The target is a DUF433 domain-containing protein from the Bacteroidota/Chlorobiota group: MNYGAINIDYETMGGTPVFTGTRVPIQTLFDYIEGGDDLNEFLDDYPTVLKEVAIQVLEMAKKTLTNEKMLYENFAG

The starting binder is an antibody Fv: VH: QVQLVQSGAEVKKPGASVKVSCKASGYTFTDFDIHWVRQAPGQGLEWMGYIRPESGKTKYNEKFRGKATMTSDTSASTAYMELSSLRSDDTAVYYCARQDPELEVMDYWGQGTTVTVSS VL: DIVMTQSPSTLSASVGDRVTITCKASQDIHFLLAWYQQKPGKAPKLLISDISSLQSGVPSRFSGSGSGTEFTLTISSLQPDDFATYFCQQYEIPPSTFGQGTKLEIK

Computed backbone of the complex, before any changes:
């Protein structure tokens, strides 16, 4: 399954969401940020990830977290 | 036919430095990263860092920052690691290993270089 | 840093036994887990990458499984050549880290 900047291949990589065209998990970007590293350090360590693709993933997260309907549908308890 | 051949064993006194070499053959040297892994006597494996020969980019495990310096000479297909200000707890076998940056595993290893630090 | 915890530290077994070695990661490492075999005085040898992909030339009695934070290496029928120390490695995020090792000894 391809979601633009995100690819999921259930036959390989255990269905882990990765940056499209790479083997790099989406989670790895967030692990870097949560660990105090910036986007450039992530991109330096994972050169197969294009900066524009990484930005697209951040934009997808931003759209979800800043949309009241999506917050209600996904996180309302 | 991929081969990583490391320089011979070294015996050093505390405070000295040592430079270990890792000569690659059987593949395009600049297509792969070279990682360094330490194994102290009777202990497990510790990742020390890597060098990307293509660009000269390095990344160090924070534990070894300031202790290890990784360089390469692409014309000689050789990676180097220098350890400075040696102490007795730097006594270990030091391995170089090749990593495919796409597959991210260390598929070929050098034979190891024993560094012994004793007074 | 991601901590990789192997169990058991030492395993005694006989030729022909089925053995299982466990590796636990302190956070989700997805599929980015490898297994290495090391014999005394020798460099580690890559056995398995991506949890379950056997390296070329590795006997089919070796297998890997798991996901996320828990992984296993299984040897279905031990041979004399299999007595060694085994390490898992995560390569999801630097610094790459190894388990402490499991020494597989003849009973």

The site has an acidic helical stretch (E41, D44, D45), a helical face carrying Q27, T28, D31 and Y32, and loops that present M13, T16, V18, R23 to P25, and Y46 to T48. Antibody residues are marked heavy or light and numbered sequentially along each chain; unmarked residues belong to the target. All structures and binding outcomes here are computed, not measured. Each variant is compared with the template, the best design so far.

Computed against the starting template, light I93L is neutral for binding. Either side chain at this CDR-L3 position rests against D31 and Y32, so the surface seems indifferent to where the hydrocarbon branches.

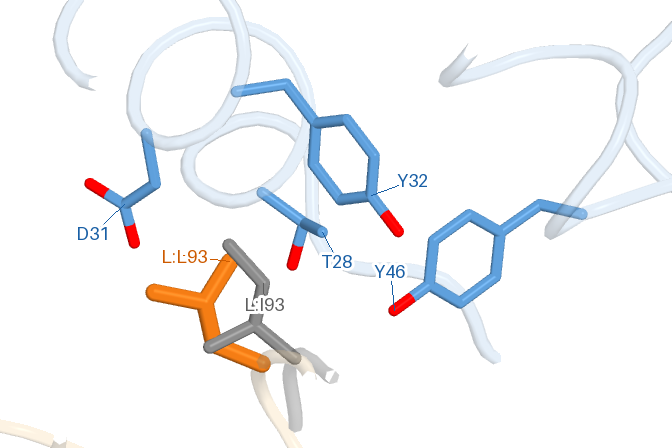
Light I93L beside T28, D31, Y32 and Y46, with the old side chain gray, the new one orange and target residues blue. Here and below, any dashes link polar atoms that lie close in one sampled model; only those that persist from model to model count as bonds in the text.

With light D50W and light E92H, the binder likely ranks below the template. In the template, light D50 of CDR-L2 forms a salt bridge with R23, while light E92 of CDR-L3 hydrogen-bonds to T28 near D31. Tryptophan cannot keep that bridge, but the variant has no reliable model to apportion the loss.

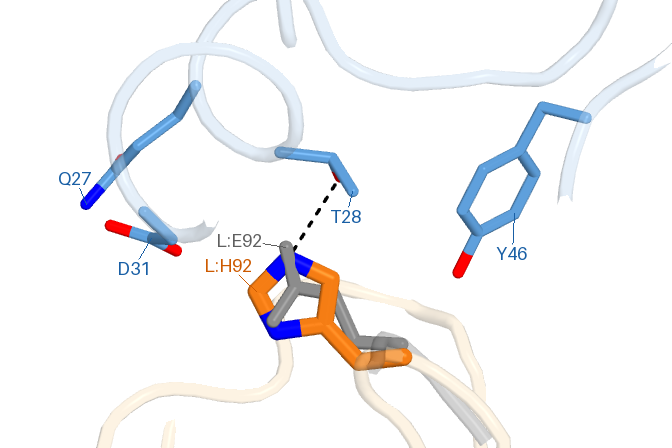
Light E92H with Q27, T28, D31 and Y46.

Light F31D is expected to weaken the complex. The CDR-L1 phenylalanine lies against M13, T16 and R23. The aspartate's placement is uncertain, but a small charged group is probably a poor substitute for the ring's broad nonpolar surface.

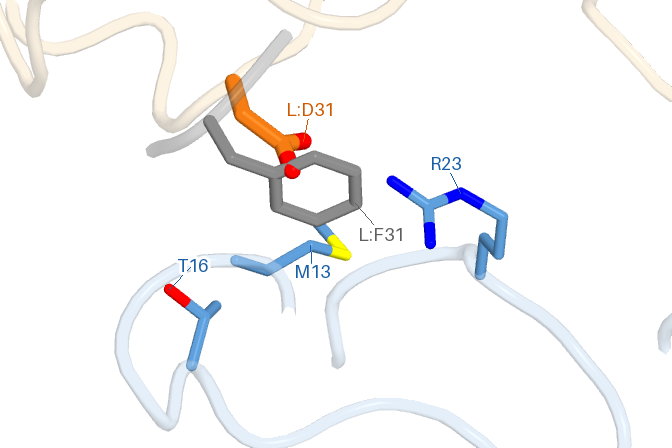
Light F31D with M13, T16 and R23.

Heavy Y50P with light E92R is computed to be unfavorable for binding. Heavy Y50 in CDR-H2 only grazes D45, though proline could distort its backbone. Arginine might in principle pair with D31, but the variant cannot be placed with confidence, and the cause stays open.

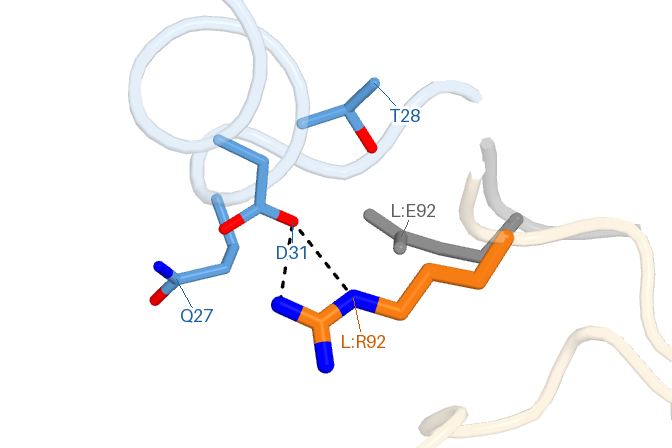
Light E92R with Q27, T28 and D31.

With heavy K59F and light P94M, the binder likely falls below the template. Heavy K59 of CDR-H2 pairs with E41 and D45, and light P94 of CDR-L3 sits against Y32. The new contacts are uncertain; losing either the positive charge or the proline's rigidity could be costly.

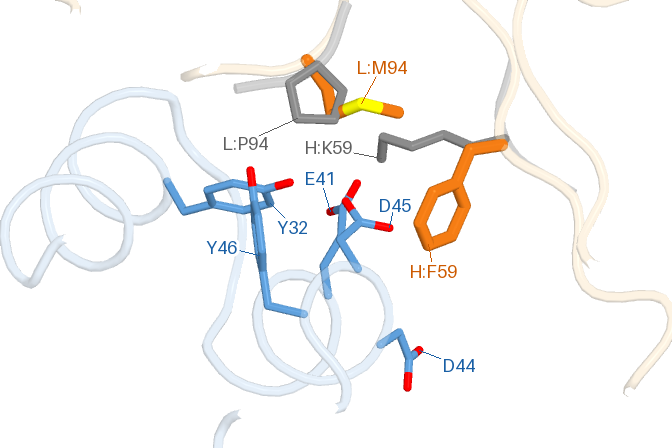
Heavy K59F and light P94M laid onto the template's pose, with Y32, E41, D44, D45 and Y46.

Light E92Y is expected to strengthen the complex greatly. The glutamate hydrogen-bonds to T28 but holds a negative charge close to D31. Tyrosine packs against P25, T28 and D31, hydrogen-bonds to D31 and the T28 backbone, and keeps the backbone bond to Y46. Replacing repulsion with packing and a hydrogen bond plausibly explains the gain, and this variant becomes the template.

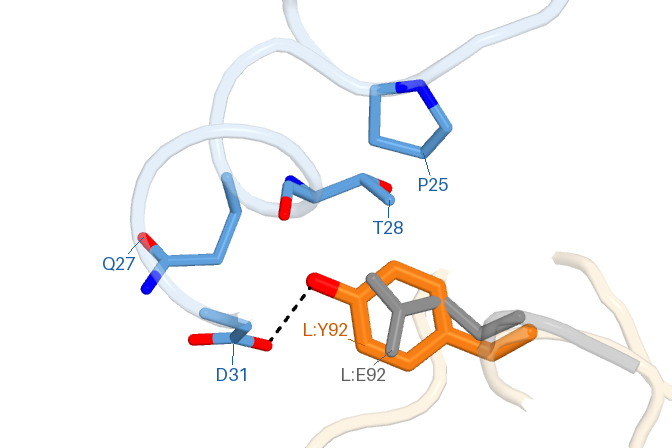
Light E92Y with P25, Q27, T28 and D31.

Computed against this new template, light I93L is again flat for binding. Leucine reaches D31 and Y32 where isoleucine now touches only D31, but light Y92 loses its bond to the T28 backbone. The two effects may cancel, and the template stands.

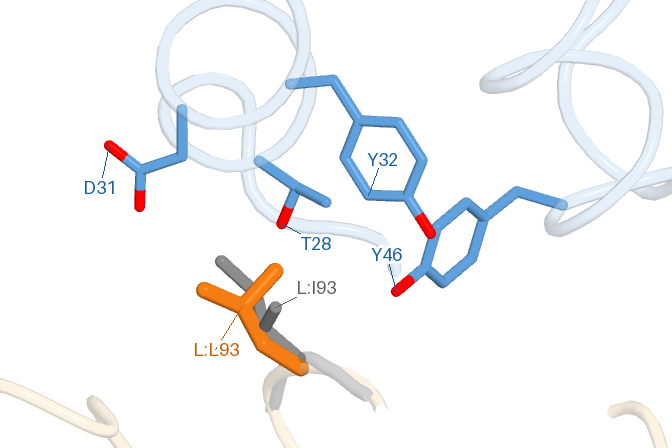
Light I93L with T28, D31, Y32 and Y46.

With heavy K57R and light I93L, the binder likely ranks above the template. In CDR-H2, lysine forms salt bridges with D44 and D45, and arginine's broader charged group adds E41. Leucine again adds contact with Y32. Its neutral showing alone points to the arginine, although the two may cooperate. Both changes are carried forward.

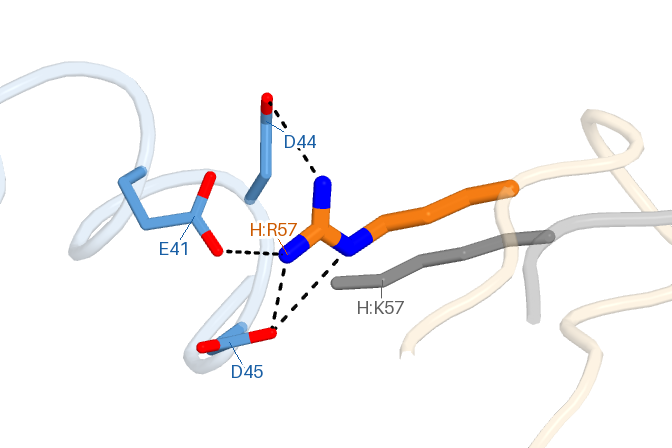
Heavy K57R with E41, D44 and D45.

Heavy R57K with light F31N is expected to weaken the complex severely. The pair removes both the arginine that spans three acids and the ring that covers M13, T16 and R23. No dependable structure emerges, and both losses may contribute.

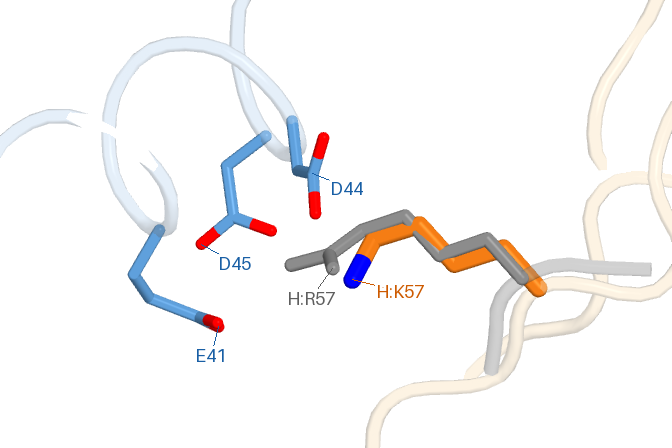
Heavy R57K with E41, D44 and D45.

Light F31M with light D50Q is computed to be strongly negative for binding. Methionine touches M13 and G14, giving up the ring's contacts with T16 and R23. Glutamine hydrogen-bonds to R23 and the T12 backbone but cannot form the salt bridge. In CDR-H3, heavy P101 also loses P47, and heavy E102 loses R23 and T48. A looser hold around R23 is a reasonable reading.

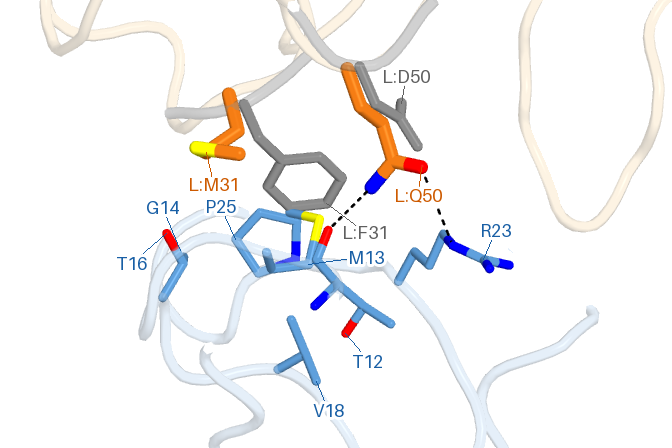
Light F31M and light D50Q with T12, M13, G14, T16, V18, R23 and P25.

With heavy R57L and heavy P101N, the binder likely ranks far below the template. Leucine still leans on D44 but forfeits the salt bridges to the acidic stretch. Asparagine finds no lasting contact where proline met P47, and heavy E102 slips off T48. The lost charge pairing probably matters, though neither change is tested alone.

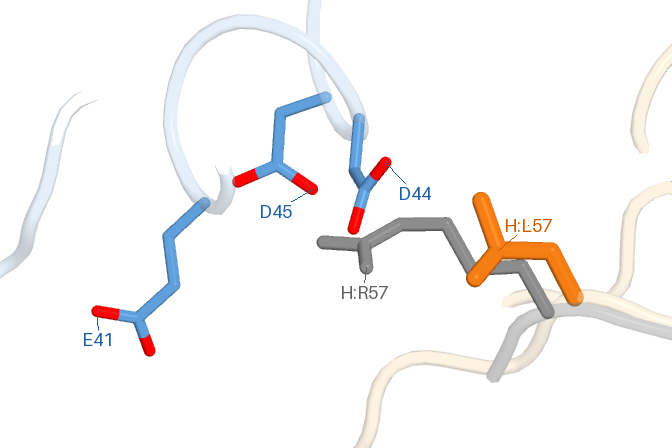
Heavy R57L with E41, D44 and D45.

Light L32M with light Y92K is expected to weaken the complex sharply. In CDR-L1, methionine touches P25 as leucine does. Lysine keeps the backbone bond to Y46 and gains a salt bridge with D31, but loses the tyrosine's packing against P25 and T28. This suggests that a complementary charge cannot stand in for the ring.

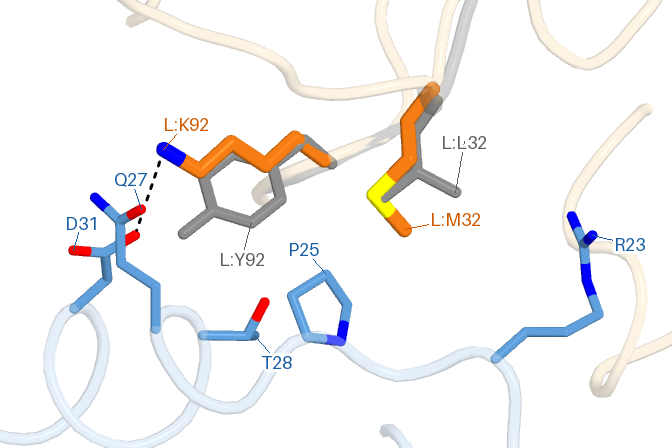
Light Y92K and light L32M with R23, P25, Q27, T28 and D31.

Computed against the template, heavy R57K with heavy E102P is negative for binding. Lysine retains a salt bridge only to D45. Proline lies against Y46 and T48 but gives up a backbone hydrogen bond to R23, and heavy P101 leaves P47. New packing by heavy L103 against V24 and Y46, and by heavy E104 against R23, apparently fails to compensate.

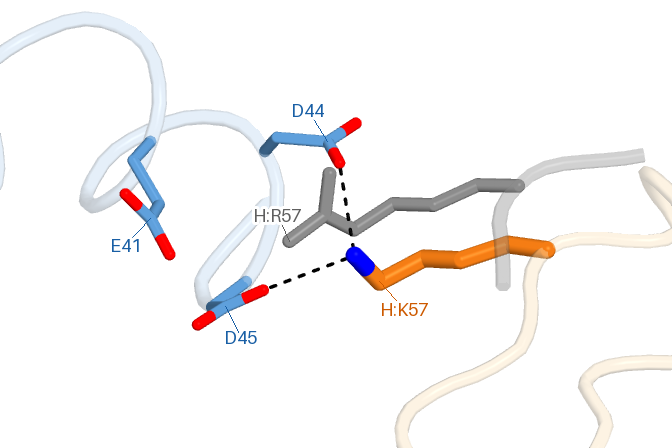
Heavy R57K with E41, D44 and D45.

With heavy R52Y and heavy R57K, the binder likely ranks below the template. Heavy R52 in CDR-H2 bonds to the D44 backbone and rests on P47, whereas tyrosine makes no stable contact. The lysine engages only D44. Heavy Y50 also loses its bond to D45, heavy K59 its bridge to E41, and heavy P101 its contact with P47, suggesting that these interactions support one another.

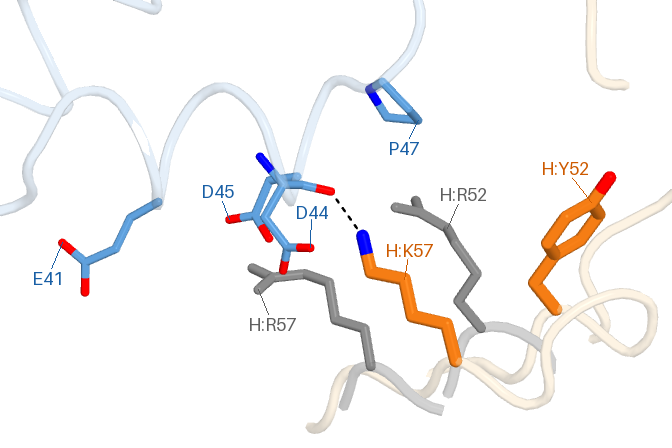
Heavy R57K and heavy R52Y with E41, D44, D45 and P47.

Heavy E104M with light Q55E is expected to strengthen the complex. The CDR-H3 glutamate only brushes V24 and Y46, while methionine settles against both and against R23. Light F31 gains V18, although heavy P101 and heavy E102 lose their contacts. Light position 55, in CDR-L2, has no persistent target contact before or after. Better nonpolar packing is a plausible cause, but an indirect effect of light Q55E cannot be excluded. Both changes enter the template.

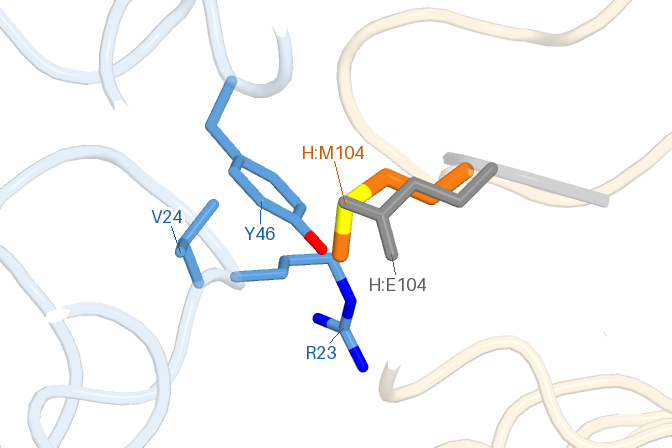
Heavy E104M with R23, V24 and Y46.

Light L93K is computed to be negative for binding. Lysine trades the leucine's packing against D31 and Y32 for a salt bridge with D31. Light P94 loses Y32 and light F31 loses V18, while heavy E102 gains T48 and light H30 gains P25. Covering Y32 seems to be worth more here than pairing with the acid.

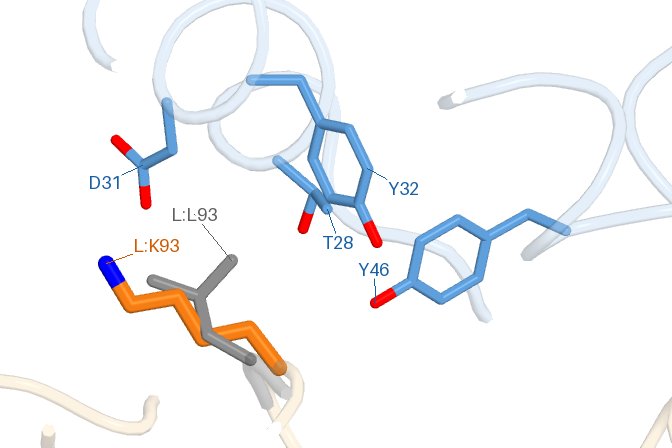
Light L93K with T28, D31, Y32 and Y46.

With light F31I and light L32W, the binder likely ranks far below the template. Isoleucine keeps M13 and R23 but misses T16 and V18. Tryptophan spreads beyond P25 onto R23, V24 and Y46, and light H30 gains P25. However, heavy M104 loses R23 and V24, and heavy R52 loses P47. The larger ring may crowd out the heavy chain while its smaller neighbor leaves surface uncovered.

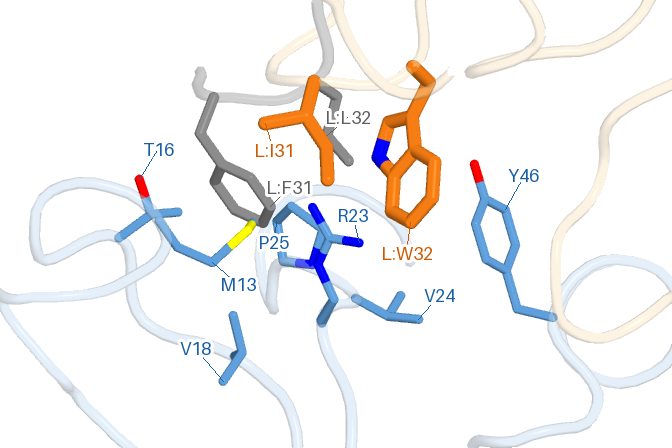
Light F31I and light L32W with M13, T16, V18, R23, V24, P25 and Y46.

The best design overall carries heavy K57R, heavy E104M, light Q55E, light E92Y and light I93L. Its interface is modelled with confidence, and it is predicted to bind far better than the start: VH: QVQLVQSGAEVKKPGASVKVSCKASGYTFTDFDIHWVRQAPGQGLEWMGYIRPESGRTKYNEKFRGKATMTSDTSASTAYMELSSLRSDDTAVYYCARQDPELMVMDYWGQGTTVTVSS VL: DIVMTQSPSTLSASVGDRVTITCKASQDIHFLLAWYQQKPGKAPKLLISDISSLESGVPSRFSGSGSGTEFTLTISSLQPDDFATYFCQQYYLPPSTFGQGTKLEIK

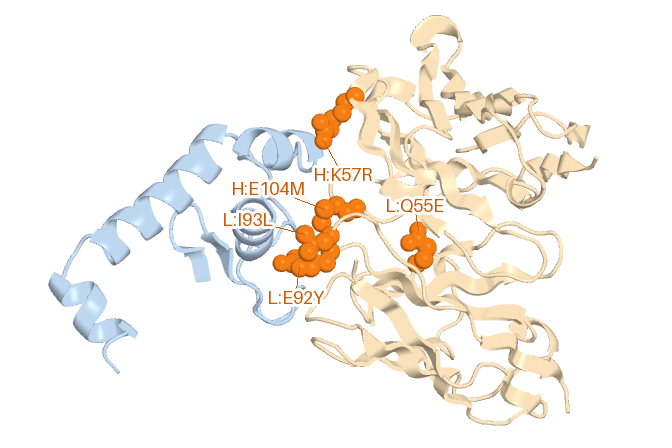
The final complex, with the target pale blue, the binder pale orange and side chains that differ from the start as orange spheres.

The predictions favor a binder that meets E41, D44 and D45 with positive charge: arginine at heavy 57 and lysine at heavy 59, supported by hydrogen bonds from heavy R52 and heavy Y50. Around R23 they favor an acid at light 50 amid nonpolar packing, with phenylalanine at light 31, leucine at light 32 and heavy 103, and methionine at heavy 104. On the face from T28 to Y32 they favor tyrosine at light 92, leucine or isoleucine at light 93, and proline at light 94.

Single changes argue against an acid at light 92 or light 31, and against lysine at light 93. Paired changes argue, less directly, against removing the CDR-H2 charges or the acid at light 50, enlarging light 32, or placing a basic residue at light 92. In these models, the acidic stretch is best met by salt bridges, whereas D31 is better served by packing and a neutral hydrogen-bond donor.